# Design review: an antibody Fv against a bacterial translation elongation factor-like protein

The starting design was an antibody Fv that sat across strands and loops of its target, a bacterial translation elongation factor-like protein.

Target: MEIFLGKIKNFYAHIPAIIVELEENLKIGDKIVVKKKNGEERFKQVVESMEIERKKIQEAKAGSEVAILVIGKAKKDDLVYKIIE

Starting design: VH: EVQLQESGPSLVKPSQTLSLTCSVTGDSVNAPAWSWIRKFPGNKLEYMGYIADFGRTGYHPSLKSRISITRDTSKNQHYLQLSSVTTEDTATYYCANFFLDYWGEGTLVTVSA VL: DIVLTQSPATLSVTPGDSVSLSCRASQSVDDQLHWYQQKSHESPRLLIKYASTLMSGIPSRFSGSGSGTDFTLSINSVETEDFGMYFCQQDNSENLTFGGGTKLEIK

Numbering is sequential along each chain, and binder residues are marked heavy or light. Heavy Phe98 and Phe99 covered a hydrophobic patch formed by target Tyr12, Ile15, Ala17, Ile19 and Leu69. Around it, heavy Asp53, heavy Asp101 and light Asp30 formed salt bridges with target Lys56, Arg54 and Lys75, respectively. All structures and effects on binding here are computed estimates, not measurements.

Each step was made on the best design so far, called the baseline.

1. With light N92D, the binder was predicted to grip the target worse. This CDR-L3 asparagine had only grazed target Ala13, and the variant could not be placed reliably, so the contacts did not explain the loss.

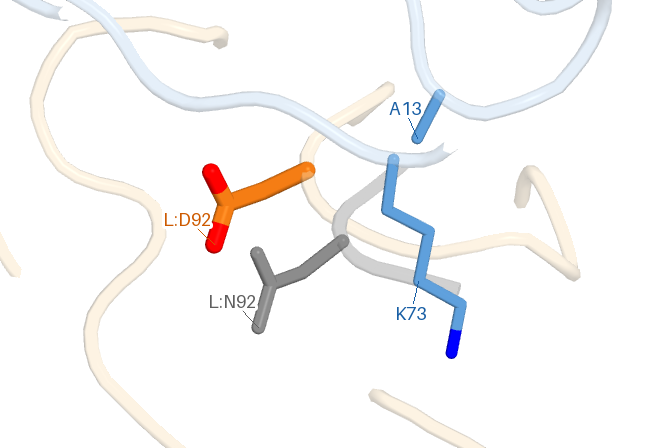
Light N92D beside target Ala13 and Lys73, with the old side chain gray, the new one orange and target residues blue. Here and below, any dashes link polar atoms that lie close in one sampled model; only those that persist from model to model count as bonds in the text.

2. Heavy S28H/F54E/F98Y/Y102G was computed to destabilize binding. Heavy Ser28 and Tyr102 had rested against target Arg54, heavy Phe54 against target Glu48, and heavy Phe98 on the hydrophobic patch. No dependable pose emerged. A glutamate facing target Glu48 may have been repelled, but no substitution was isolated.

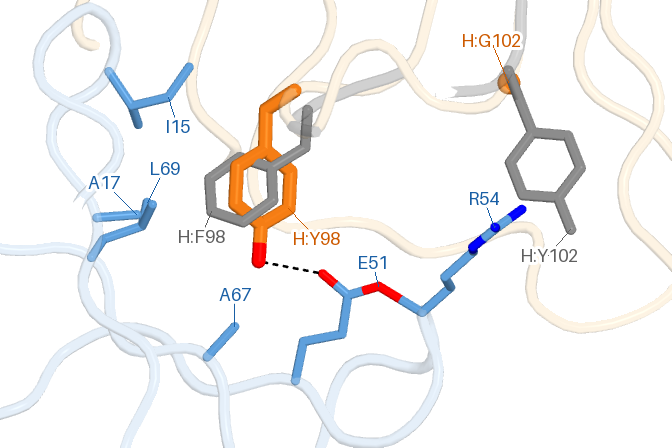
Heavy F98Y/Y102G with target Ile15, Ala17, Arg54 and Leu69.

3. When it came to heavy Y50K/N97H/F99M with light S93Y, modelled binding stayed about where it was. Heavy Lys50 preserved the contacts with target Ile15, and heavy His97 added a hydrogen bond to target Glu51. Heavy Met99 lost target Ile19, while light Tyr93 remained peripheral. Gains and losses may have cancelled, and the baseline stood.

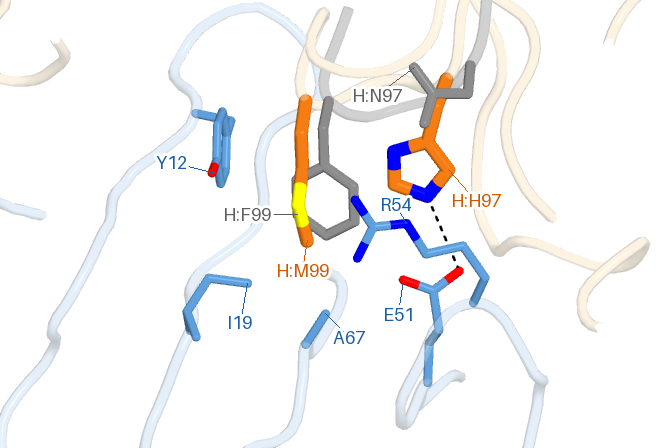
Heavy N97H/F99M with target Tyr12, Ile19, Glu51 and Arg54.

4. Applied to the baseline, light E94D/L96F was predicted to be highly detrimental. Light Leu96 had lain against target His14, which light Glu94 only brushed. The larger phenylalanine may have crowded the histidine, though there was no trustworthy pose to show it.

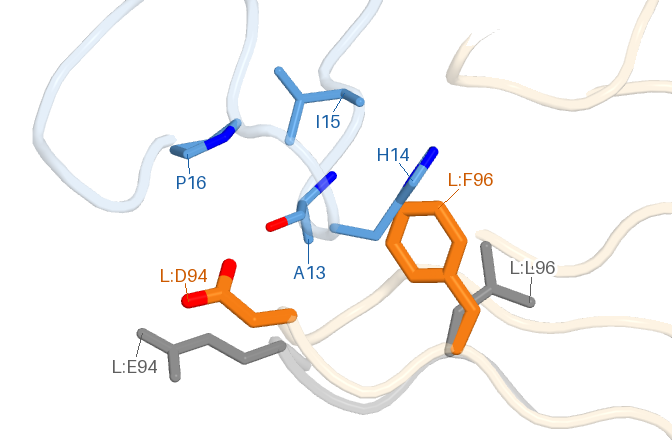
Light E94D/L96F, overlaid on the earlier pose, with target Ala13, His14, Ile15 and Pro16.

5. Light D30Y gave a poorer predicted binder than the baseline. The CDR-L1 aspartate had paired with target Lys75, and the variant had no settled placement. Tyrosine cannot supply that negative charge, which probably accounted for the decline.

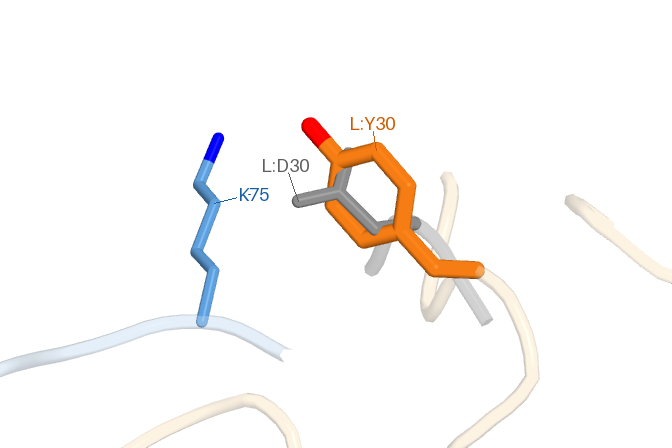
Light D30Y with target Lys75.

6. Heavy N30D/P32F raised predicted affinity greatly and became the baseline. In CDR-H1, proline had touched target Glu51 and Leu69. Heavy Phe32 kept both, reached target Ala17, Ser49, Met50, Lys56, Ala67 and Ile68, and made a backbone hydrogen bond to target Glu51. Heavy Asp30 gained a salt bridge and a backbone hydrogen bond with target Lys56. The ring plausibly filled space over the strands that proline had left open, though the substitutions came together.

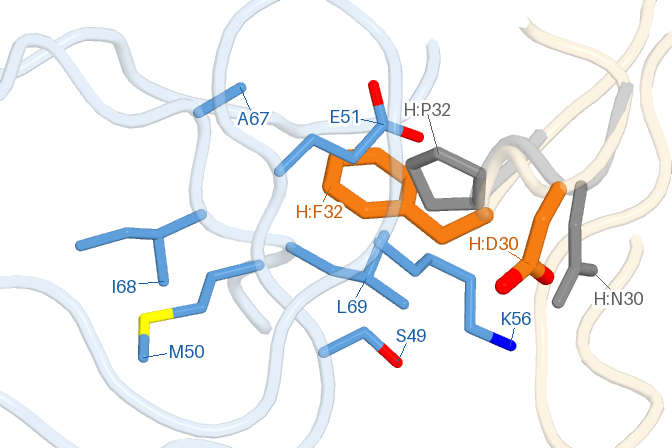
Heavy N30D/P32F with target Ser49, Met50, Glu51, Lys56, Ala67, Ile68 and Leu69.

7. With heavy A31G/F99Y and light N92D/E94R, the binder was expected to grip better, and all four were carried forward. Heavy Tyr99 traded packing against target Ile19 for a hydrogen bond to target Glu51, while heavy Asp30 lost its salt bridge. The other three positions made only glancing contact. Light N92D had been unfavorable alone, and credit for this gain could not be assigned.

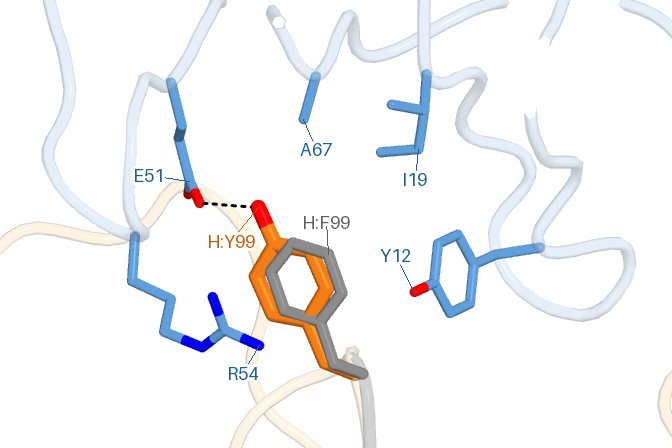
Heavy F99Y with target Tyr12, Ile19, Glu51 and Arg54.

8. For heavy G31L/F32W/F98W with light D92T, the computed verdict was strongly destabilizing for binding. Heavy Trp32 lost target Met50, Lys56 and the backbone bond to target Glu51. Heavy Trp98 reached target Ala67, but heavy Tyr50 let go of target Ile15. The other two positions stayed marginal. The added bulk may have disturbed a close fit.

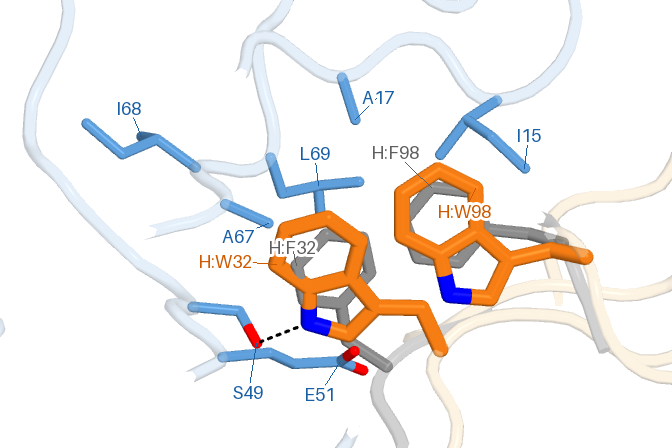
Heavy F32W/F98W with target Ile15, Ala17, Ser49, Glu51 and Ala67.

9. As for heavy D30N/Y99K with light D92N/R94E, predicted binding hardly moved, and the baseline was retained. Heavy Lys99 kept target Tyr12 but lost target Glu51 and Arg54. New backbone bonds from heavy Asn30 and Gly31 to target Arg54 perhaps compensated. Both light reversions remained at the fringe.

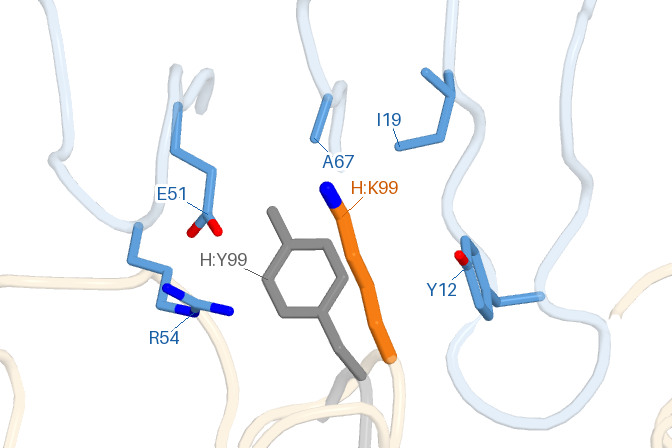
Heavy Y99K with target Tyr12, Glu51 and Arg54.

10. Heavy G31L/Y99L with light D91E/R94Y was predicted to be very harmful to binding. Heavy Leu99 lost target Glu51 and Arg54, although heavy Leu31 now touched both. Light Glu91 lost a hydrogen bond to the backbone of target His14 and its packing against target Ala13, which light Tyr94 picked up. The longer acid may have fitted this loop poorly, but it was never tested alone.

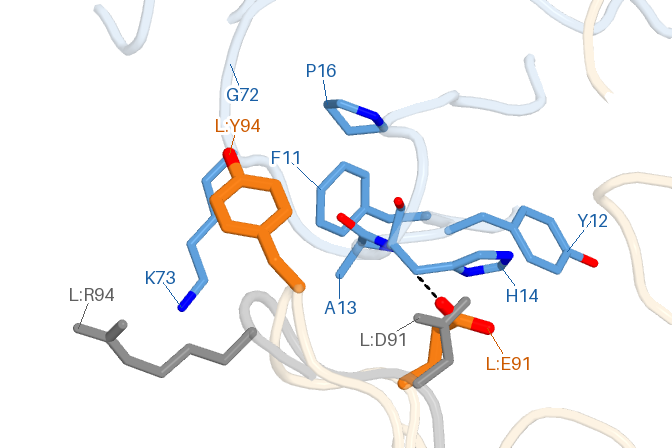
Light D91E/R94Y with target Tyr12, Ala13 and His14.

11. Heavy F32D with light Q32Y/Y50N/D91Q was modelled as a far poorer binder, with no credible pose. It replaced the heavy Phe32 ring with a charge and altered three light residues that had hydrogen-bonded to the backbone of target Phe11, Ala13 and His14. Either disruption could have been costly.

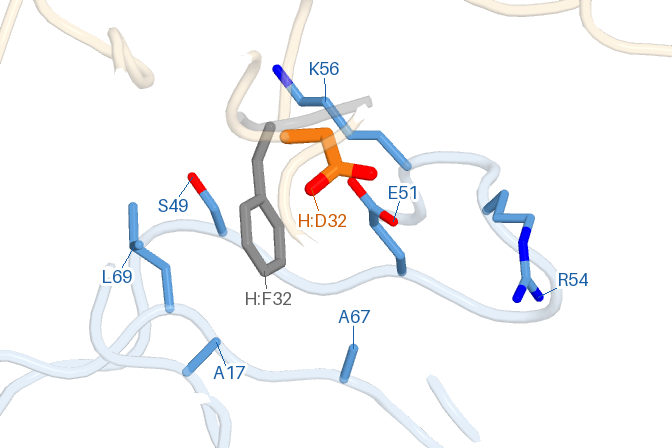
Heavy F32D, overlaid on the earlier pose, with target Ala17, Ser49, Glu51 and Leu69.

12. Heavy D30N with light L96P left computed affinity essentially unchanged and was not adopted. Heavy Asn30 still bonded to the backbone of target Lys56, and light Pro96 still met target His14. The charge at heavy 30 thus seemed dispensable, pointing to heavy Phe32 as the likelier source of the gain in step 6.

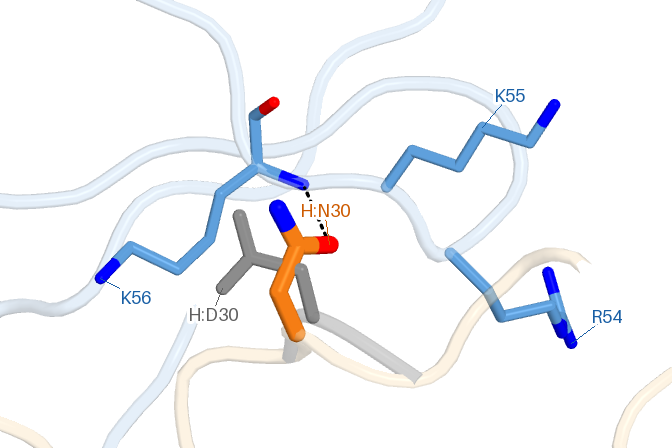
Heavy D30N with target Arg54, Lys55 and Lys56.

13. With heavy Y99F/D101K, the predicted grip was far worse. Heavy Phe99 lost target Glu51 and Arg54, and heavy Lys101 made no lasting contact where aspartate had paired with that arginine. Since step 9 had tolerated similar losses at heavy 99, the charge reversal was the more probable cause.

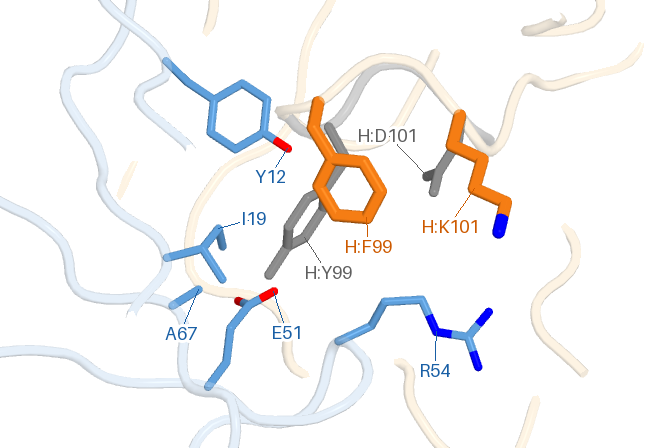
Heavy Y99F/D101K with target Tyr12, Glu51 and Arg54.

14. Light L96N was computed to be neutral for binding, and leucine stayed. Asparagine lay against target His14 as leucine and proline had, suggesting that modest size mattered more here than hydrophobicity.

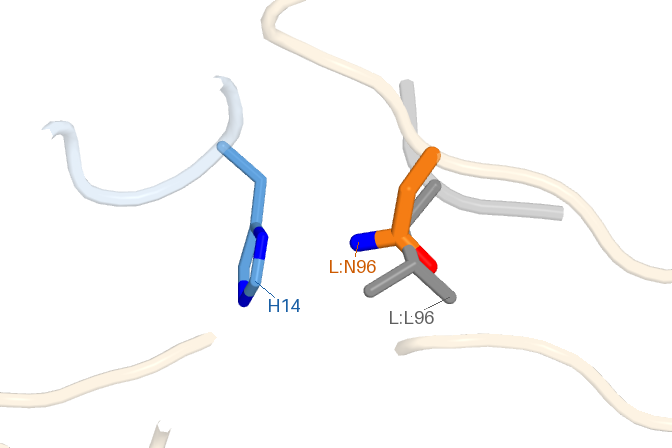
Light L96N with target His14.

15. In the case of heavy D30E/G31Y/F32G with light D91S, modelled binding got much worse. The variant could not be positioned with confidence. Removing the heavy Phe32 ring and the light Asp91 carboxylate presumably weakened the hold on both the strands and the target His14 loop, although the changes at heavy 30 and 31, near target Lys56, may have contributed.

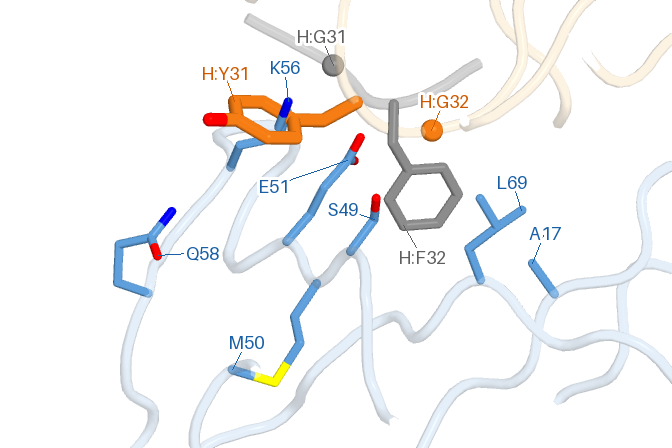
Heavy G31Y/F32G, overlaid on the earlier pose, with target Ser49, Glu51, Lys56 and Leu69.

16. Heavy S28G raised expected affinity and was kept. Serine had leaned on target Arg54, which glycine only skimmed. However, neighboring heavy Asp27 gained a salt bridge with target Lys55, and heavy Asp30 gained a hydrogen bond to the backbone of target Lys56. Glycine's flexibility may have let CDR-H1 settle against this basic loop.

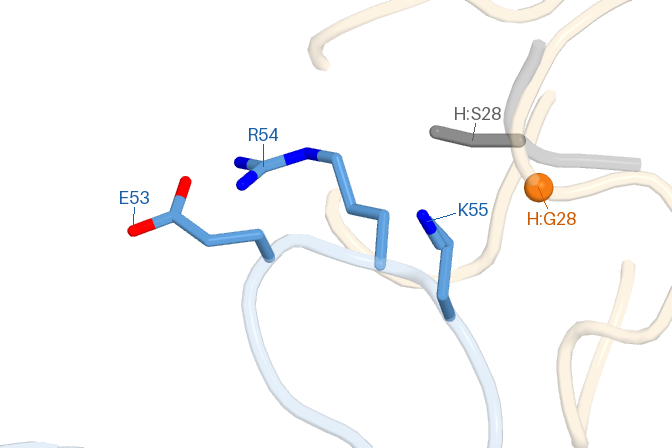
Heavy S28G with target Glu53, Arg54 and Lys55.

The best design came from step 16 and carried heavy S28G/N30D/A31G/P32F/F99Y and light N92D/E94R. It was predicted to bind far better than the start, with a confidently modelled interface.

Final design: VH: EVQLQESGPSLVKPSQTLSLTCSVTGDGVDGFAWSWIRKFPGNKLEYMGYIADFGRTGYHPSLKSRISITRDTSKNQHYLQLSSVTTEDTATYYCANFYLDYWGEGTLVTVSA VL: DIVLTQSPATLSVTPGDSVSLSCRASQSVDDQLHWYQQKSHESPRLLIKYASTLMSGIPSRFSGSGSGTDFTLSINSVETEDFGMYFCQQDDSRNLTFGGGTKLEIK

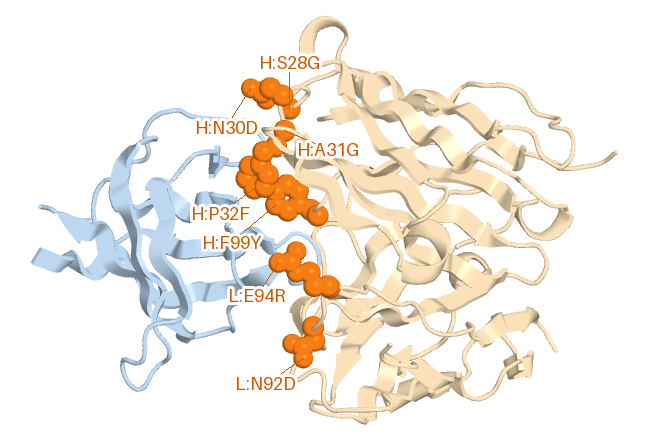
The final complex, with the target pale blue, the binder pale orange and side chains that differ from the start as orange spheres.

The predictions favored an aromatic core: phenylalanine at heavy 32 over target Ser49 to Glu51 and Ala67 to Leu69, with heavy Phe98 and Tyr99 against target Tyr12, though heavy 99 accepted alternatives in some combinations. They favored acids facing the target's basic residues, namely heavy Asp27, Asp53 and Asp101 opposite target Lys55, Lys56 and Arg54, and light Asp30 opposite target Lys75. Light Asp91 supplied hydrogen bonds to the target His14 loop, and glycine helped at heavy 28. Heavy 30 tolerated asparagine, and light 96 tolerated asparagine or proline.

The predictions disfavored tyrosine at light 30. On the weaker evidence of combined substitutions, they also argued against replacing heavy Phe32 or light Asp91, adding bulk at heavy 31, heavy 98 or light 96, and placing a positive charge at heavy 101.